Q: The target is a fibronectin type III domain-containing protein from Bacillota: MTTGTLVVTFLNSHFDQKGYVGKYHFILYRVCDPANIIHTFRGQLASGERKSYTVSGLEPGNYYLVGLQLPDPKPGNIRTHPIMIYAGIETVYDVCYLKNSAADID

The starting nanobody, numbered sequentially along the chain, is: QVQLQESGGGLVQTGGSLRLSCKASGRTDNIELMAWSRQAPGKQREFVASIDLDDGDTYYSGSVKGRFTVSRDNAKETVYLQMNDLKPEDSAVYYCAAEDRRDTSGTILIHLYWGRGTQVTVSS

Computed backbone of the complex, before any changes:
């Protein structure tokens, strides 16, 4: 089976807030198989910091990257990012999370 | 760099049991999770069960919960899937998977390894 690669980068885009450290928590799963969480991305970033993850060995197909963007825990602050993975291809995806904690569920 | 070998598949009657094994070999010291998936003809591969190798926590799909048990042997880096009360809809190729994680200064490297699969056929 030829697999694909995802390079995902999380950026704390709260450049105007001194001393802000944002926590992130994202899950990646294959569309139509939400019980199968492929990976959970967790960490914290100071303003303007970024963290990259290279996920290889992915079965080709459609994925969702779903996140809670939390400096403070608020249910329903979920962003869904559809990602297509192709065999033998590296897909690059940037996630700029915001400090706005209003729940905008698409 | 990691090889996964499934074994233990076969033909069994409805209500029967099988135990699958997946042996990981090679550079296995950074494997954090092992899992079972399955694929029936004409269907998308679906999650069955997983085990976190650090804390032993297990997770199951709703279709197998209560009938299947995932476990591991610490000394040999082998993961098992005990399948009880088998039904015709459990017939599939069962795949083992493993997740390797390596933290670097530039990026975190995550690699998913897949086995070649073992056939399970449940007859009426």
């Amino acid at each position: 089976m030829t697999t694909g690669t995802l390079v995902v980068t999380f950026l704390n885009s709260h450049f105007d807030q001194k001393g802000y450290v944002g926590k992130y928590h994202f899950i990646l799963y294959r569309v139509c198989d939400p019980a199968n969480i492929i990976h959970t991305f967790r960490g914290q970033l100071a303003s303007g910091e970024r963290k990259s993850y290279t996920v290889s060995g992915l079965e080709p197909g459609n994925y969702y990257l779903v996140g809670l963007q939390l400096p403070d825990p608020k249910p329903g602050n979920i962003r869904t990012h559809p990602i297509m993975i192709y065999a033998g291809i590296e897909t690059v995806y940037d996630v700029c999370y915001l400090k706005n904690s209003a729940a905008d569920i698409d | 760099q990691v090889q996964l070998q499934e074994s233990g598949g076969g033909l069994v009657q409805t209500g029967g049991s099988l135990r699958l094994s997946c042996k990981a070999s090679g550079r296995t010291d950074n494997i954090e999770l092992m899992a079972w998936s399955r694929q029936a003809p004409g269907k998308q591969r679906e999650f069955v069960a997983s085990i976190d190798l650090d804390d032993g926590d297990t997770y199951y799909s709703g279709s197998v919960k209560g009938r299947f048990t995932v476990s591991r042997d610490n000394a040999k880096e082998t993961v098992y899937l005990q399948m009880n009360d088998l039904k015709p809809e459990d017939s599939a190729v069962y795949y083992c998977a493993a997740e390797d994680r390596r933290d670097t200064s530039g990026t975190i490297l995550i690699h998913l390894y897949w086995g070649r699969g073992t056939q399970v056929t449940v007859s009426s």

A: All structures and binding outcomes here are computational estimates, and none has been measured.

Q: The first design changes arginine 101 to glutamine in the binder's CDR3. The arginine only grazes target His39. What happens?

A: The substitution is predicted to be tolerated, with no real change in rank, so the starting design remains the incumbent. Glutamine also just brushes His39, suggesting that the charge matters little here. Binder Thr107 loses a hydrogen bond to target Thr54 at no evident cost.

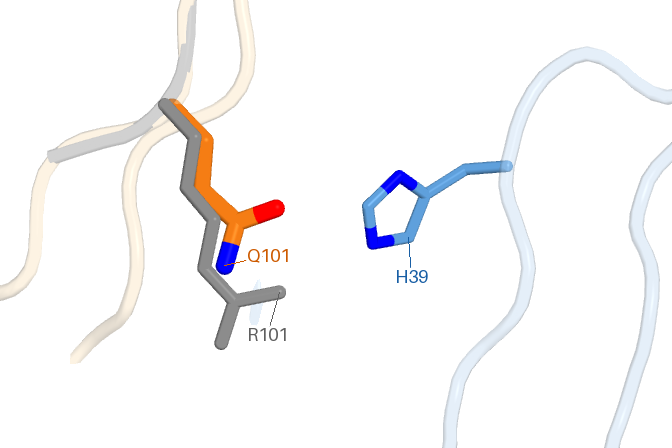
Arginine 101 to glutamine beside target His39, with the old side chain gray, the new one orange and target residues blue. In every panel, a dashed line is a polar contact in that particular model; some don't hold up in repeat predictions, and the text doesn't count them.

Q: What about glutamate 99 to arginine with leucine 112 to isoleucine, both in CDR3? Glu99 hydrogen-bonds to target His39. Leu112 pairs backbones with target Ser56 and rests against Gly57 and Leu58.

A: This is expected to be a much stronger binder and becomes the incumbent. Arg99 hydrogen-bonds to the backbone of target Ile38, while Ile112 keeps the Ser56 and Gly57 contacts but leaves Leu58. In the binder's framework, Arg45 gains a salt bridge to target Glu59, and Trp114 packs against that glutamate. The bond between binder Thr107 and target Thr54 again disappears. Arginine's reach and isoleucine's preference for extended backbones may both help, but their contributions cannot be separated.

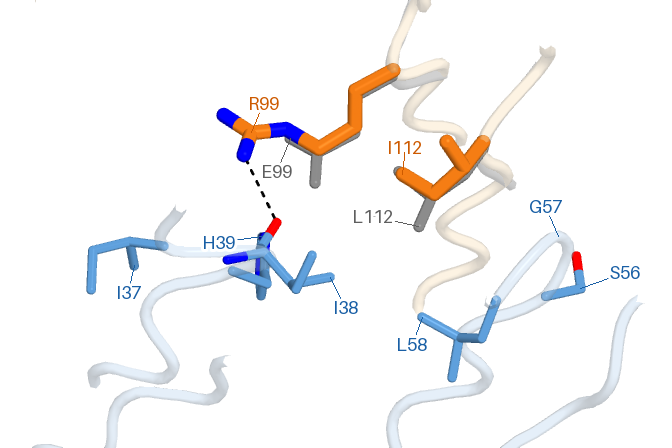
Glutamate 99 to arginine and leucine 112 to isoleucine, with target Ile37 to His39 and Ser56 to Leu58.

Q: Next come isoleucine 108 to leucine and isoleucine 112 to tryptophan. Ile108, also in CDR3, lies against target Lys51 and Tyr53 and pairs backbones with Ser52 and Thr54. Ile112 sits at target Ser56 and Gly57.

A: The design ranks far lower, with no reliable binding arrangement. Both positions lose beta-branching, which favors strand-like pairing, and tryptophan adds considerable bulk. Either could be responsible.

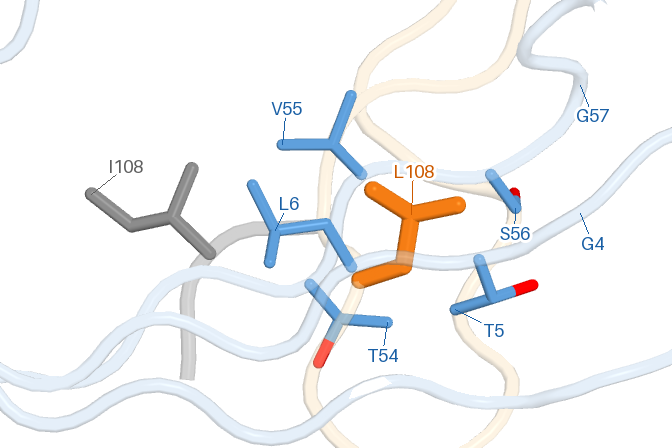
Isoleucine 108 to leucine, overlaid on the incumbent's pose near target Thr54 to Gly57.

Q: How does isoleucine 110 to tyrosine fare? This CDR3 residue packs against target His39 and Val55, and its backbone bonds to Thr54 and Ser56.

A: It is predicted to be severely damaging, and the model cannot place the binder with confidence. The aromatic ring is probably too large to fit while the backbones stay paired.

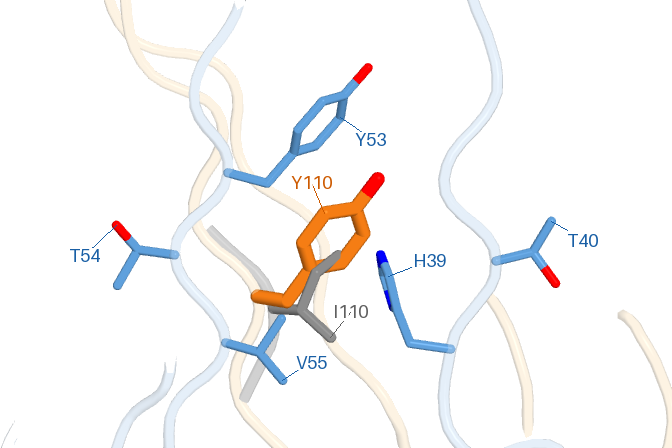
Isoleucine 110 to tyrosine near target His39, Tyr53 and Val55.

Q: Suppose we change arginine 99 to histidine and isoleucine 108 to aspartate. The arginine bonds to the backbone of target Ile38, and the isoleucine lies against target Lys51 and Tyr53.

A: A much weaker binder is expected, without a dependable pose. Histidine may fall short of the target backbone, and aspartate suits strands poorly, even with a lysine nearby. The blame cannot be assigned to one.

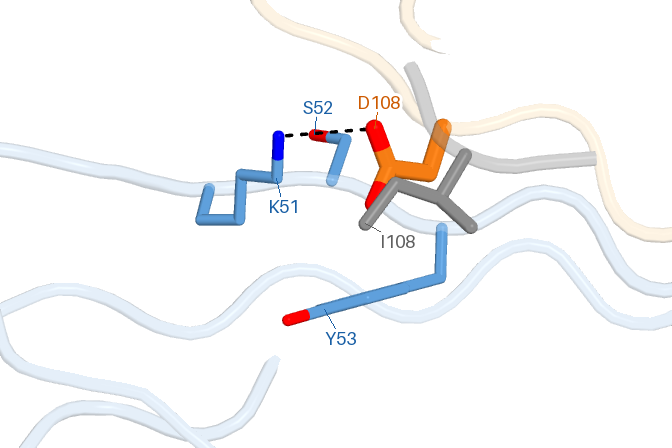
Isoleucine 108 to aspartate beside target Lys51, Ser52 and Tyr53.

Q: And arginine 99 to aspartate with isoleucine 110 to valine? These residues meet the target at the Ile38 backbone and at His39 and Val55, respectively.

A: The pair ranks far below the incumbent, and its placement is uncertain. Aspartate cannot donate hydrogen bonds as arginine does, and valine offers less packing surface. That could explain the result, though valine alone might behave differently.

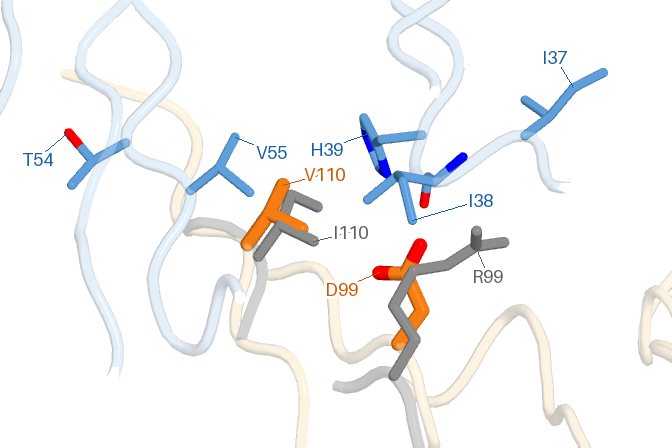
Arginine 99 to aspartate and isoleucine 110 to valine, with target Ile38, His39 and Val55.

Q: Another design combines threonine 107 to serine with isoleucine 112 to methionine. Thr107, in CDR3, packs against target Ser52 and bonds to the backbone of Ser52 and Tyr53. Ile112 contacts target Ser56 and Gly57.

A: Together they are predicted to be highly damaging. Ser107 gives up those bonds and only skims target Ser52 and Thr54. Met112 keeps its predecessor's contacts and reaches target Ile38, while binder Arg99 adds packing on Ile38 and a bond to the Ile37 backbone. The loss at 107, or the removal of beta-branching at either position, may outweigh these additions.

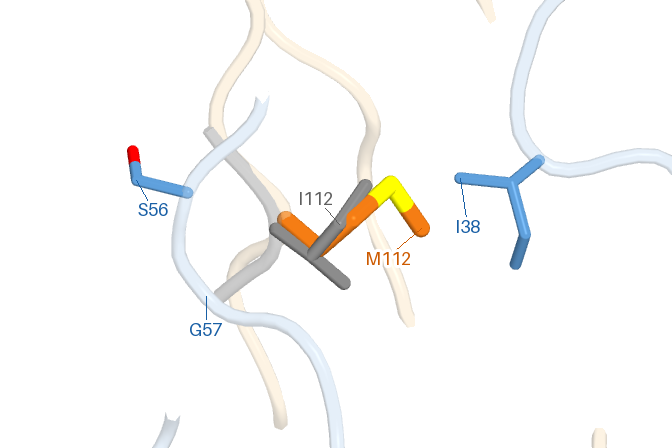
Isoleucine 112 to methionine among target Ile38, Ser56 and Gly57.

Q: What does threonine 107 to tyrosine do, at that same contact with target Ser52 and Tyr53?

A: It ranks much lower and yields no trustworthy complex. Tyrosine has a hydroxyl too, but probably holds it too far out to replace threonine's close bonds.

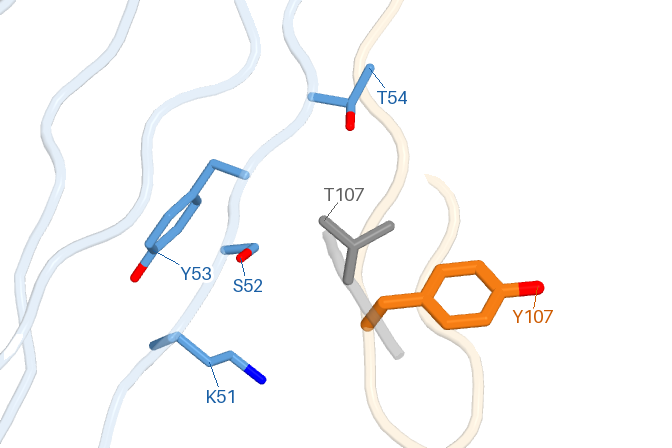
Threonine 107 to tyrosine, overlaid on the incumbent's pose beside target Lys51 to Thr54.

Q: Consider isoleucine 112 to serine, where the binder meets target Ser56 and Gly57.

A: This is expected to be a far weaker binder, with no convincing pose. Serine can make the same backbone bonds in principle, so the nonpolar side chain seems to matter, perhaps by covering Gly57 and steadying the pairing.

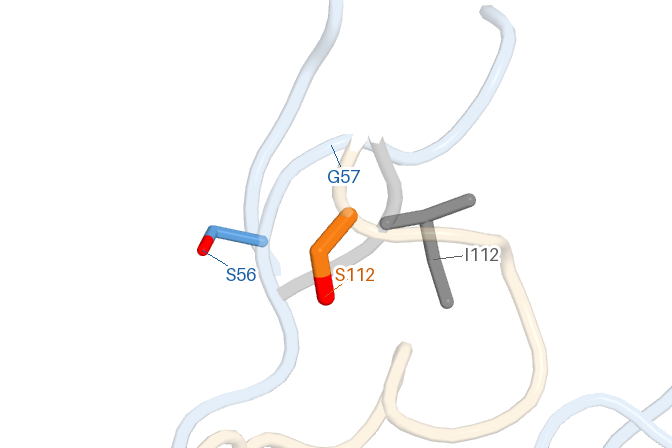
Isoleucine 112 to serine, overlaid on the incumbent's pose by target Ser56 and Gly57.

Q: What of glutamate 32 to histidine with isoleucine 112 to threonine? Glu32, in CDR1, has only a glancing contact with target His39, while Ile112 rests on target Gly57.

A: The combination is predicted to be very damaging, leaving the binder's position unresolved. Threonine retains branching but adds polarity, which would fit the serine result. His32 could also contribute.

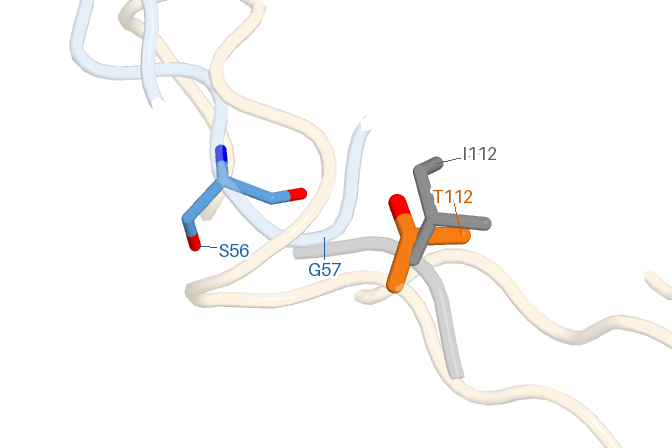
Isoleucine 112 to threonine, overlaid on the incumbent's pose by target Ser56 and Gly57.

Q: Now take isoleucine 108 to threonine, at the position that packs against target Lys51 and Tyr53.

A: It is predicted to be advantageous, and this design becomes the incumbent. Thr108 preserves the backbone pairing with target Ser52 and Thr54 and the packing on Tyr53, and it now hydrogen-bonds to Lys51. Threonine likely suits this site by keeping a branched, strand-friendly shape while offering the lysine a polar partner.

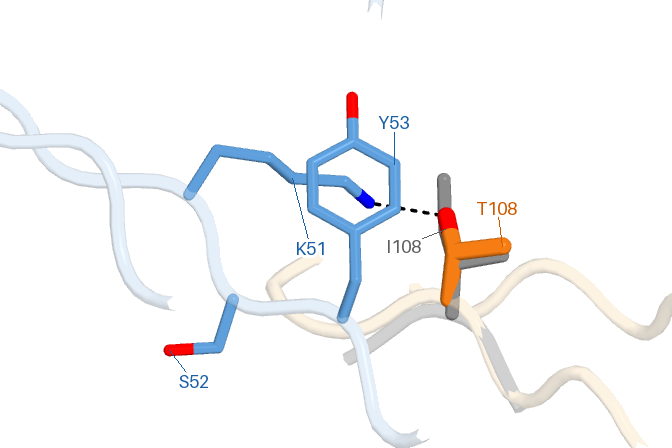
Isoleucine 108 to threonine beside target Lys51, Ser52 and Tyr53.

Q: How about arginine 99 to asparagine? In this incumbent, the arginine bonds to the backbone of both target Ile37 and Ile38.

A: The design ranks far lower, and the binder shifts. Asn99 merely brushes target Pro73. Binder Phe47 loses its backbone bond to target Asp33, and binder Tyr59 and Trp114 lose their packing on target Ala35 and Glu59, respectively. Arginine's long reach appears to help anchor the whole arrangement.

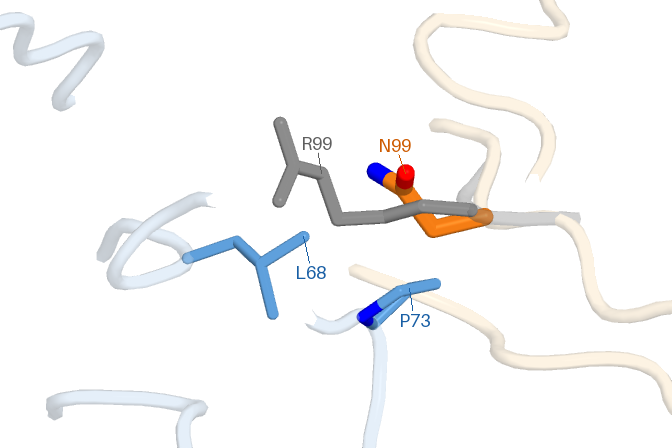
Arginine 99 to asparagine near target Leu68 and Pro73, with the old binder overlaid on the new pose.

Q: The next pair is histidine 111 to arginine and isoleucine 112 to leucine. His111, in CDR3, packs against and hydrogen-bonds to target Ser56. Ile112 contacts target Ser56 and Gly57.

A: A much weaker binder is expected, and no reliable pose emerges. Leucine was compatible with the starting interface, which casts suspicion on the loss of histidine's fit against Ser56, but neither substitution is isolated here.

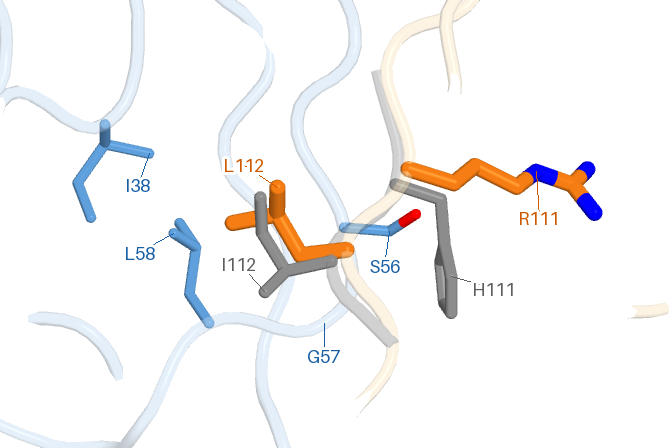
Histidine 111 to arginine and isoleucine 112 to leucine, overlaid on the incumbent's pose near target Ile38 and Ser56 to Leu58.

Q: What happens with threonine 104 to serine, a CDR3 position in faint contact with target Lys51?

A: It is predicted to be tolerated, ranking about level, so the incumbent stays. The backbone of Ser104 gains a hydrogen bond to Lys51, but this peripheral contact apparently adds little.

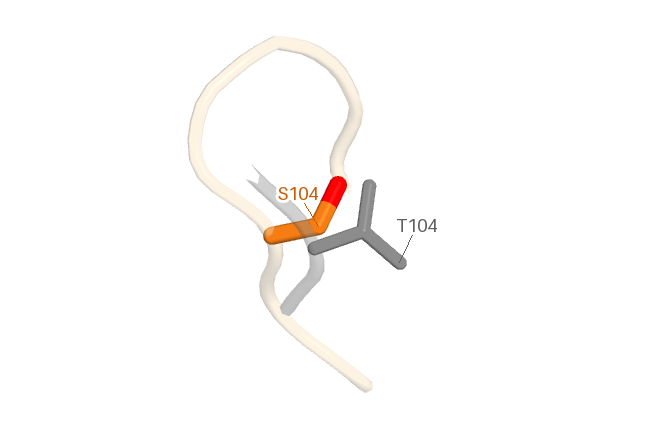
Threonine 104 to serine, with no target residue close enough to be drawn.

Q: And arginine 99 to phenylalanine, facing the backbone of target Ile37 and Ile38?

A: The substitution is predicted to be strongly damaging, with no credible placement. The ring cannot donate hydrogen bonds. Taken with asparagine, this suggests that the position needs both length and a donor group.

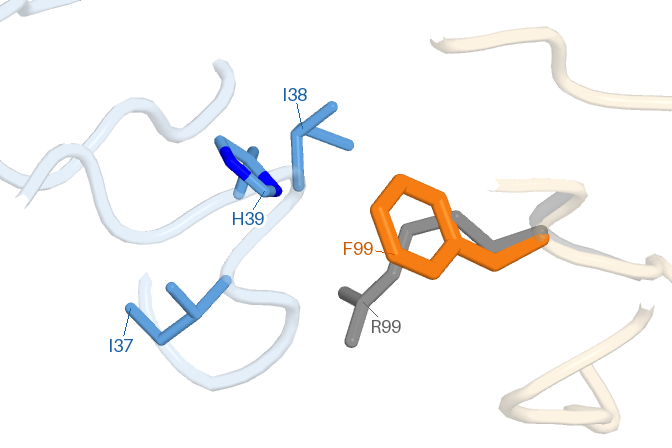
Arginine 99 to phenylalanine, overlaid on the incumbent's pose by target Ile37, Ile38 and His39.

Q: How does leucine 109 to phenylalanine compare? This CDR3 side chain leans on target Thr54.

A: It ranks about the same and is not carried forward. Phenylalanine leans on Thr54 too, so there seems to be room for a ring but little to gain from it.

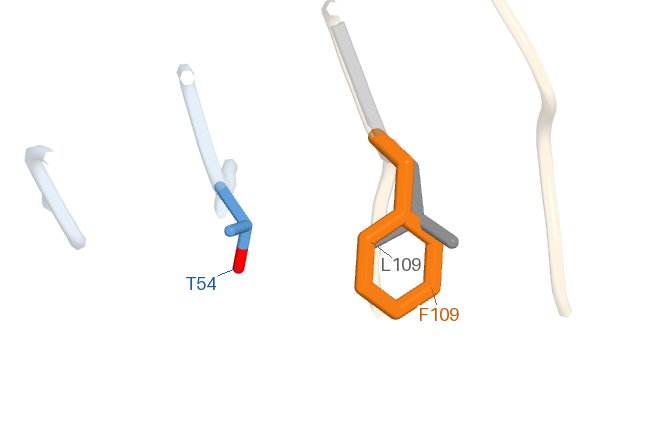
Leucine 109 to phenylalanine against target Thr54.

Q: What about isoleucine 110 to glutamine, against target His39 and Val55?

A: This is expected to be a far weaker binder, lacking a well-defined pose. Glutamine is polar and unbranched at its beta carbon. Together with tyrosine, it points to a site that prefers compact, nonpolar packing.

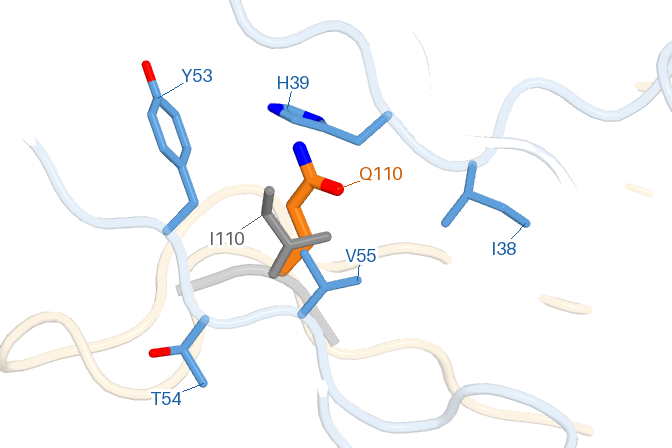
Isoleucine 110 to glutamine, overlaid on the incumbent's pose near target His39, Tyr53 and Val55.

Q: Which design is best overall?

A: It carries glutamate 99 to arginine, isoleucine 108 to threonine and leucine 112 to isoleucine. It ranks far higher than the start, with a confidently predicted interface: QVQLQESGGGLVQTGGSLRLSCKASGRTDNIELMAWSRQAPGKQREFVASIDLDDGDTYYSGSVKGRFTVSRDNAKETVYLQMNDLKPEDSAVYYCAARDRRDTSGTTLIHIYWGRGTQVTVSS

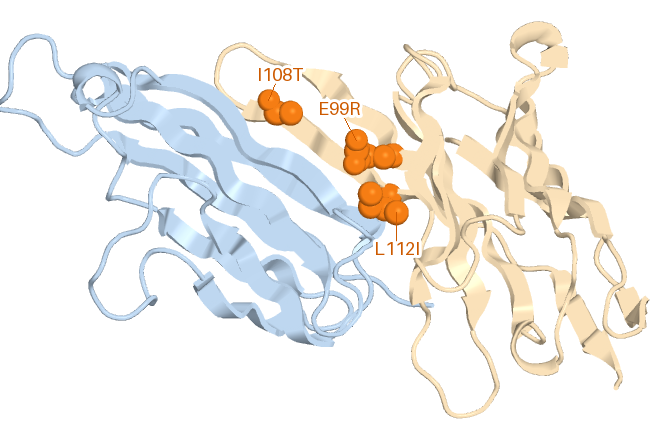
The whole final complex, with the target pale blue, the binder pale orange and side chains that differ from the start as orange spheres.

Q: What does this target want from a binder?

A: The predictions favor a CDR3 that pairs its backbone with the target strand at Ser52, Thr54 and Ser56, through binder positions 108, 110 and 112. Beta-branched side chains suit all three: threonine at 108 to bond with target Lys51, isoleucine at 110 against target His39 and Val55, and isoleucine at 112 over target Gly57. Binder position 99 favors arginine, a long donor that reaches the backbone of target Ile37 and Ile38.

Binder Thr107 is worth keeping, as is His111, on less direct evidence. Around this core, binder Gln44 and Arg45 meet target Arg30, Arg45 and Trp114 meet target Glu59, and Phe47 and Tyr59 meet target Ala35, although none of these is varied. Binder positions 101, 104 and 109 accept the substitutions tried without benefit. The predictions argue against short or aromatic residues at 99, a large ring at 107, bulky or polar residues at 110, and small polar ones at 112.